A protein surface that mixes charge with grease poses an awkward problem: a binder has to cover the oily side chains without stranding the charged ones away from water. The site here, on ferritin from a Bacteroidota bacterium, is such a surface, with aspartates and lysines set among leucines and methionines. All structures and changes in binding described below are computational predictions, not experimental observations.

The target sequence: MLSQKIEEICNRQVEREGYSFILYLAMASWAETRGYPGIARWLYAQADEEKMHMLKFIAYINERGGRAVIPTFRKPPEEYESVQKLFTEVLKHEQFITGSIHEIVERCLEEKDYTTHNWVQWFVTEQIEEESSVMDILDKLNLVGEKNMYMFDRDIFGLRSEAEPEG

The starting minibinder: SVDGMSQAELLNFLATRFQRHGRDPAAVDEILDIAERLSDEDYDKLLEYALRMARRKGNTTAIAKVEARLAENRGQ

Predicted complex (target, then binder):
């Protein structure tokens, strides 16, 4: 059974993962209006993964005798200066989420909740891959995007080899 | 084949191949050999890209190979 402190921080994460889903949807919509269908596809797929992350927290809280509470979500930005700025913000957001997950790990150790500590390690590992993937995208964007954004946009979705959900 | 590629196409092709095949030392050698067909500036940029990616993945063999090529290209 979850302690009050563990239930609270897990519910905070429901909000944070849910906002990630909405943020990436907003970014994908922007990319579509800018004529970047490949980038939009990448962002829609990322949004689906964040929705799955939110649902994993909801299910865990309810399974462990807590109550998952779905909050109001703040409005994400509507405009970005460039594709490069957009992915810089993606990295910044993923780093914020990594910090959030590490706070859950620390709280689990403080509360001696070893079950939740073990469960959340899936997210610790996932965040390593999330940050690495975005860093790779930024590096490739800096290398080739200035010369031909069309090639970058055409190719970006194919770079999601291990994390491509089918639906 | 690479013979018909513009410099921008070649740069994109090599970057993508490094991302997909950079864990294979033989593929790294082939990529770096082909990359010498790039302009000196684009070759240097590709090497820096490959080095950052290899370091992020902990790929020590690729790190060593790319660092050797950077030293040669920069006269070190």
């Amino acid at each position: 059974m979850l302690s009050q402190k563990i239930e609270e921080i897990c519910n905070r994460q429901v909000e944070r993962e849910g906002y990630s889903f909405i943020l990436y949807l907003a970014m994908a919509s922007w990319a579509e209006t800018r004529g970047y269908p490949g980038i939009a596809r990448w962002l829609y797929a990322q949004a689906d993964e964040e929705k799955m992350h939110m649902l994993k927290f909801i299910a865990y809280i309810n399974e462990r005798g807590g109550r998952a509470v779905i909050p109001t979500f703040r409005k994400p930005p509507e405009e970005y200066e460039s594709v490069q700025k957009l992915f810089t913000e993606v990295l910044k957001h993923e780093q914020f989420i990594t910090g959030s997950i590490h706070e859950i790990v620390e709280r689990c150790l403080e509360e001696k909740d070893y079950t939740t500590h073990n469960w959340v390690q899936w997210f610790v590992t996932e965040q390593i891959e999330e940050e690495s993937s975005v860093m790779d995208i930024l590096d490739k964007l800096n290398l080739v995007g200035e010369k031909n954004m069309y090639m970058f946009d055409r190719d970006i979705f194919g770079l999601r080899s291990e994390a491509e959900p089918e639906g | 084949s690479v013979d018909g590629m513009s410099q921008a196409e070649l740069l994109n092709f090599l970057a993508t191949r490094f991302q997909r095949h950079g864990r294979d030392p033989a593929a790294v050698d082939e990529i770096l050999d082909i990359a010498e067909r790039l302009s000196d500036e684009d070759y240097d940029k590709l090497l820096e890209y490959a080095l950052r990616m290899a370091r992020r993945k902990g790929n020590t063999t690729a790190i060593a190979k790319v660092e050797a090529r950077l030293a040669e290209n920069r006269g070190q």

The binder has 76 residues and meets ferritin with its first and third helices. Every residue below numbered above 100 belongs to the target, and the rest belong to the binder.

## Positions 53 and 57

What does M53H+K57T do? On helix 3, M53 rests against target D136, while K57 forms a salt bridge with D136 and a hydrogen bond with S132.

This design is a poorer predicted binder than the start. H53 only grazes D136, and T57 makes no lasting contact. Losing the charge pair is a likely cost, though either substitution could contribute.

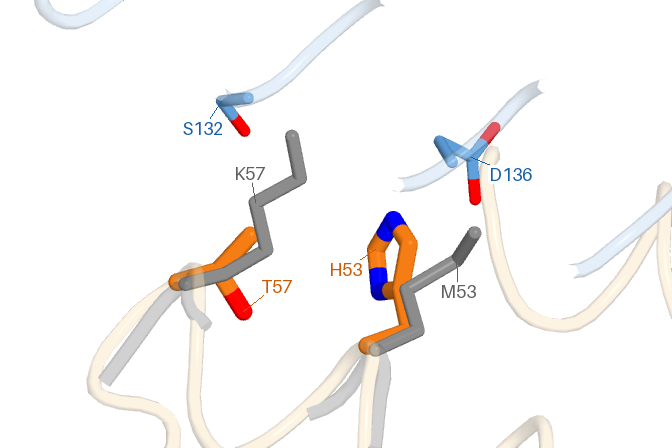
M53H+K57T near target S132 and D136, with old side chains gray, new ones orange and target residues blue. Here and below, any dashes link polar atoms that lie close in one sampled model; some don't hold up in repeat predictions, and the text doesn't count them.

## Positions 56 and 57

How does R56K+K57Y fare? Next to K57, R56 bridges both D136 and D139 and lies against S132 and M135.

The result is expected to be a much weaker binder. K56 bridges only D136, and Y57 offers that aspartate a hydrogen bond instead of a charge. The acidic patch is probably left short of partners.

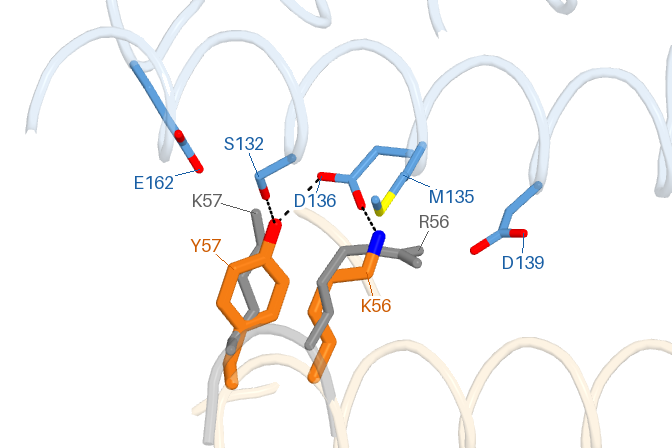
R56K+K57Y with target S132, M135, D136 and D139.

## Glutamines on helix 1

What about E9Q+L11Q? E9 brushes target M151, and L11 nestles against L143, V144 and K147.

The pair gives a poorer predicted binder. Q9 settles onto M151, but Q11 keeps only L143, suggesting that a polar amide suits this greasy patch less well than leucine.

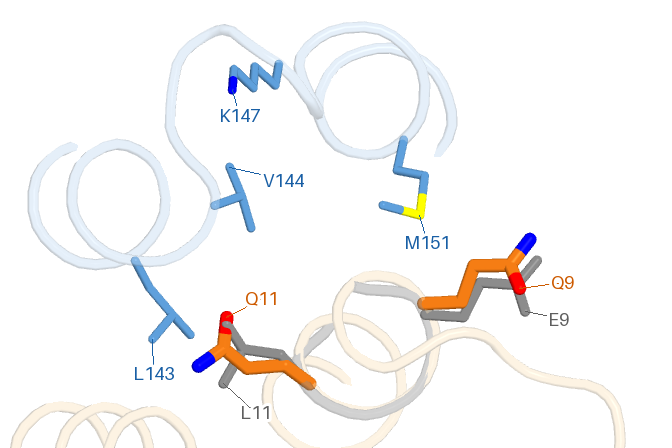
E9Q+L11Q with target L143, V144, K147 and M151.

## Positions 49 and 56

What follows from Y49L+R56E? The Y49 ring covers target D139, K140 and L143, close to the salt bridges of R56.

A much weaker binder is expected, and it cannot be placed reliably on the target. There are no contacts to interpret, but glutamate would plausibly repel D136 and D139.

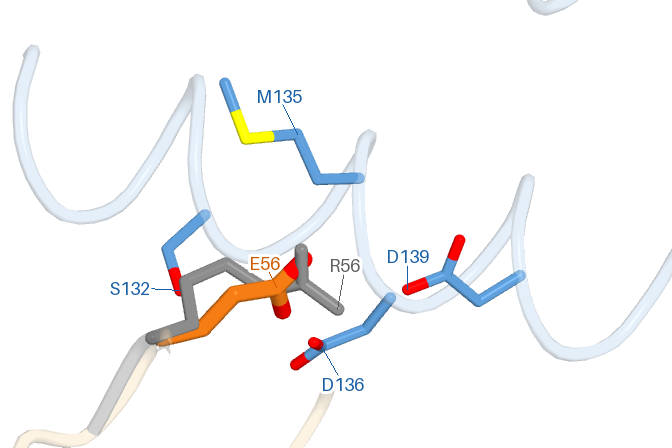
R56E laid onto the starting design's pose, beside target S132, M135, D136 and D139.

## A tryptophan and two asparagines

Where does N12W+R52N+R56N lead? N12 hydrogen-bonds to target K140 and D155 and touches M151. R52 pairs with D139, and R56 with D136 and D139.

It leads to a far poorer predicted binder. The binder shifts, and W12 spreads over a patch including V144, M151 and F152, while both new asparagines lose hold of the target. The added packing apparently cannot replace the lost polar bonds.

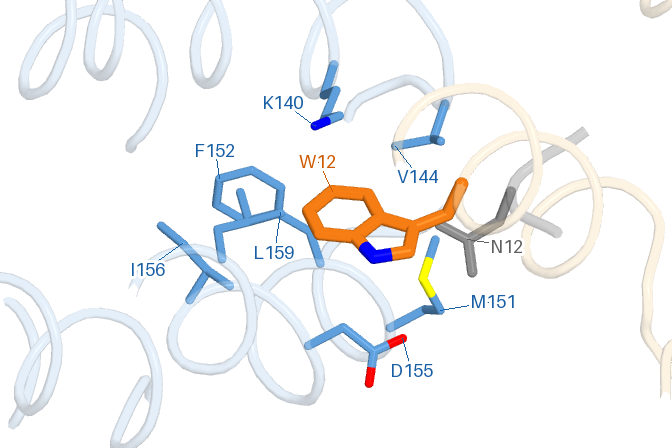
N12W among target K140, V144, M151, F152, D155, I156 and L159.

## Positions 19 and 57

What does Q19I+K57R change? Q19 leans on target L159, and K57 links to S132 and D136.

This design is expected to be a stronger binder and replaces the start as the best design so far. I19 reaches D136 and K140 as well as L159, and R57 retains the D136 salt bridge. Elsewhere, A15 meets K140 and R20 bonds to the G158 backbone, although D42 loses its bridge to K147. Isoleucine may add nonpolar packing while arginine preserves the charge, but their effects cannot be separated.

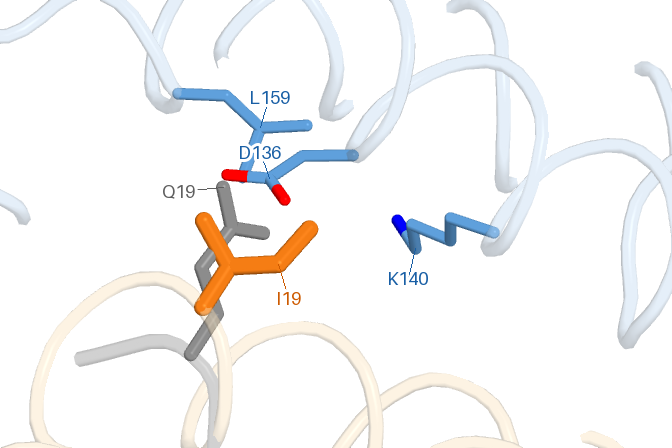
Q19I with target D136, K140 and L159.

## Two small hydroxyl side chains

With I19 and R57 carried forward, how does N12S+R52T do? N12 bonds to target K140 and D155, and R52 pairs with D139.

It is a far poorer predicted binder than the best design so far. S12 preserves the asparagine's contacts, whereas T52 hardly reaches D139, making the missing salt bridge the likelier cause.

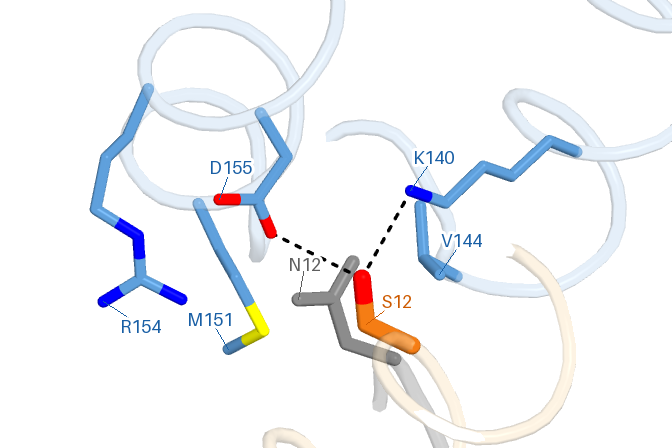
N12S with target K140, M151 and D155.

## Three arginines

What happens with R20Y+R52K+R57K? R20 bonds to the target's G158 backbone, while R52 and R57 bridge D139 and D136, respectively.

The design is expected to be a weaker binder. Y20 keeps the backbone bond and lies along L159 and E162 through P165, and both lysines maintain the bridges. Apart from A15 leaving K140, the contacts offer little explanation.

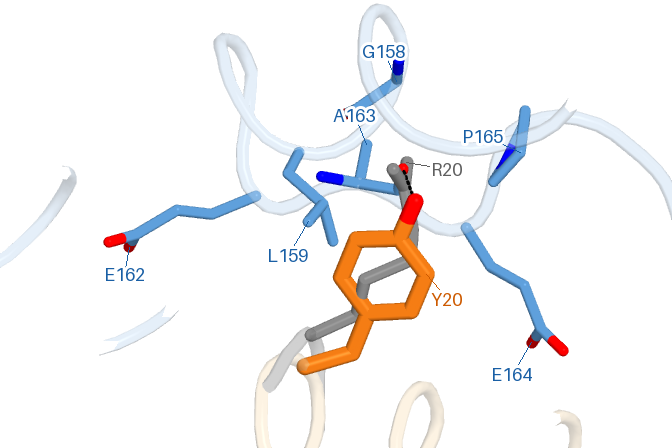
R20Y beside target G158, L159 and E162 through P165.

## Positions 8, 11 and 52

How does A8D+L11F+R52K compare? A8 skims target N148 and M151, L11 sits against L143 and V144, and R52 bridges D139.

This is a much poorer predicted binder. D8 gains a salt bridge to K147 and K52 holds D139, but F11 loses V144 and I19 loses D136. The ring may fit less well than leucine, or lysine may be an imperfect substitute at 52.

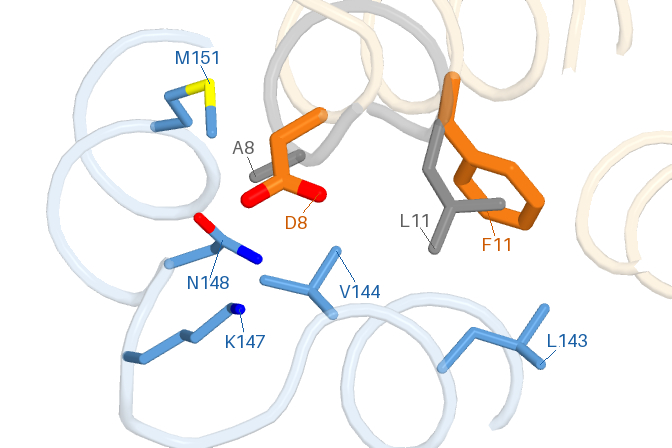
A8D+L11F with target L143, V144, K147, N148 and M151.

## Positions 49 and 52

What comes of Y49W+R52S? Y49 lies across target D139, K140 and L143, with R52 also holding D139.

The outcome is expected to be a much weaker binder. W49 hydrogen-bonds to the D139 backbone but gives up K140, and S52 has no stable partner. Removing the charge at 52 is again a suspect.

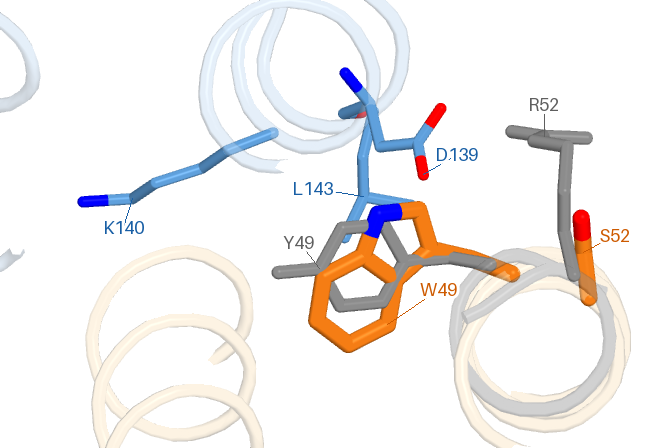
Y49W+R52S with target D139, K140 and L143.

## Positions 9, 12 and 52

And E9F+N12Q+R52M? E9 and N12 both touch target M151, N12 bonds to K140 and D155, and R52 pairs with D139.

Together they make a far poorer predicted binder, with no dependable placement on ferritin. Methionine cannot form the D139 salt bridge, though the other substitutions may share the blame.

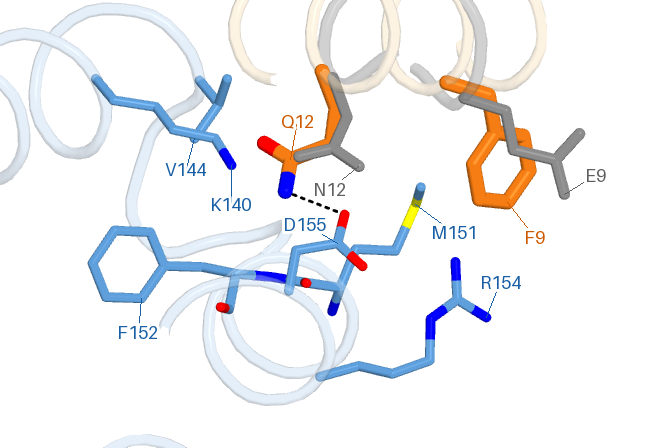
E9F+N12Q with target K140, M151, F152 and D155.

## Positions 45 and 49

What is the effect of K45H+Y49G? K45 just reaches target L143, which Y49 covers along with D139 and K140.

A much weaker binder is predicted. H45 bonds to the L143 backbone, but G49 makes almost no contact, and A15 and M53 lose their packing. Glycine removes the ring's broad surface and may also loosen the helix.

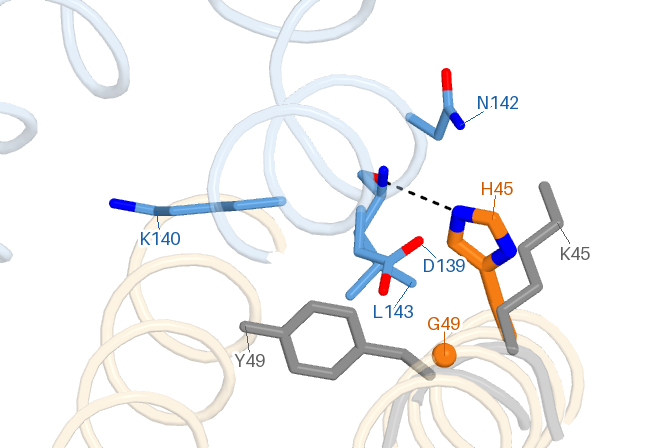
K45H+Y49G with target D139, K140, N142 and L143.

## Positions 12 and 45

How does N12D+K45R turn out? Neutral N12 bonds to both positive K140 and negative D155 on the target, while K45 grazes L143.

It is a poorer predicted binder. D12 forms a salt bridge with K140 but sits near D155, and R45 bonds to the L143 backbone but approaches K147. Repulsion between like charges may outweigh the new bonds.

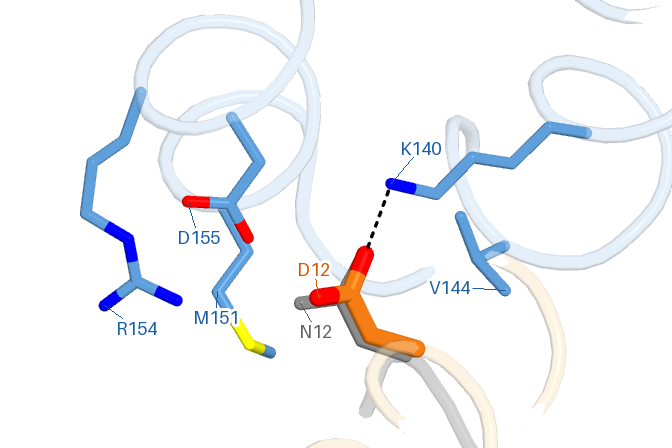
N12D with target K140, M151, R154 and D155.

## Positions 45 and 52

What does K45I+R52E bring? K45 has only a glancing contact with target L143, and R52 bridges D139.

This design is expected to be a much weaker binder, and its position on the target is uncertain. A negative charge facing D139 would probably turn attraction into repulsion.

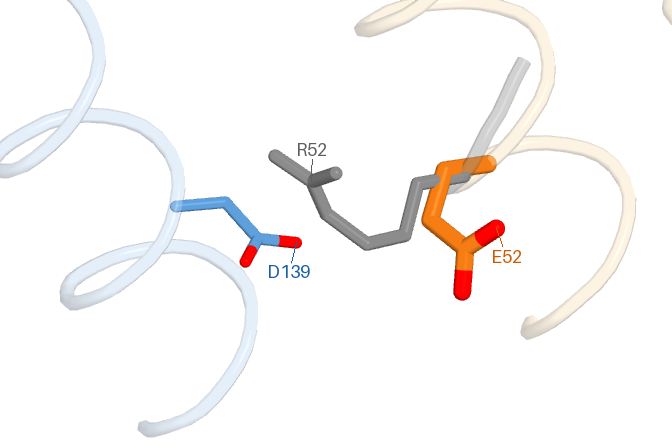
R52E with target D139.

## One substitution in each helix

How does T16D+D29Q+M53I fare? T16 hydrogen-bonds to target K140, D29 has no lasting target contact, and M53 rests on D136.

It is a better predicted binder and becomes the best design so far. D16 makes a salt bridge with K140 despite lying near D155, I53 stays on D136, and R20 adds contact with L159. Q29 remains unengaged. The new bridge is a plausible reason, though no design isolates it. D12 had similar neighbors in a design that lost, so exact placement may matter.

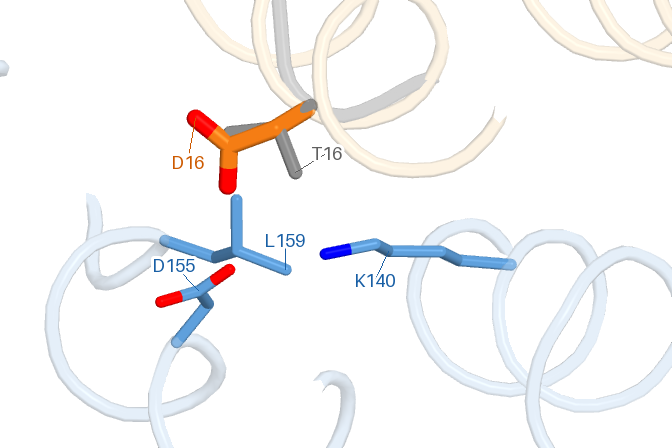
T16D with target K140, D155 and L159.

## Along helix 3

Building on that design, what does K45E+I53T+R57Y do? K45 brushes target L143, I53 leans on D136, and R57 forms a salt bridge with D136.

The result is a far poorer predicted binder. E45 gains a bridge to K147, but T53 scarcely meets the target and Y57 trades its salt bridge for a hydrogen bond and packing. A looser hold around D136 probably costs more than E45 supplies.

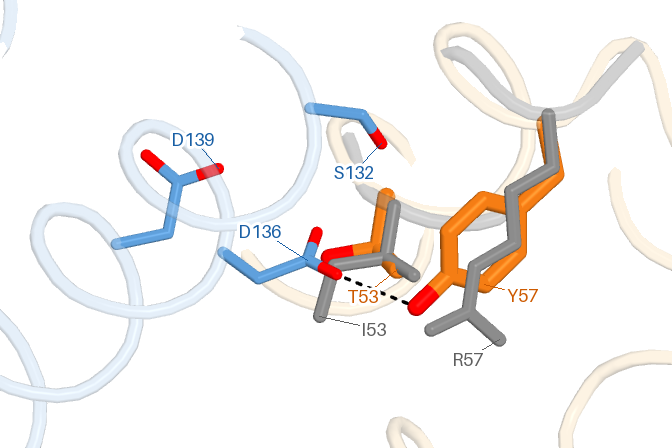
I53T+R57Y with target S132, D136 and D139.

## What this target wants

The best design overall carries T16D+Q19I+D29Q+M53I+K57R. It is expected to be a much stronger binder than the start, and its interface is predicted with confidence.

Its sequence: SVDGMSQAELLNFLADRFIRHGRDPAAVQEILDIAERLSDEDYDKLLEYALRIARRRGNTTAIAKVEARLAENRGQ

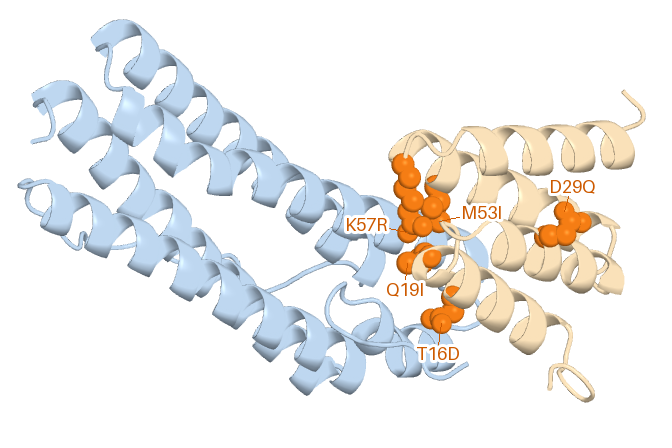
The final complex, with ferritin pale blue, the binder pale orange and side chains that differ from the start as orange spheres.

On helix 3, the predictions favor arginines at 52, 56 and 57 facing target D136 and D139, supported by tyrosine at 49 and a nonpolar side chain at 53. On helix 1, they favor leucine at 11 against L143 and V144, neutral asparagine at 12 between K140 and D155, aspartate at 16 paired with K140, and isoleucine at 19 against L159, with R20 bonding to the G158 backbone.

Because substitutions always came in groups, these preferences are inferences. The predictions argue against removing or reversing the positive charges facing the aspartates, stripping the ring from 49, or making 11 or 53 polar. They favor extra contacts when that existing network of salt bridges and packing stays in place.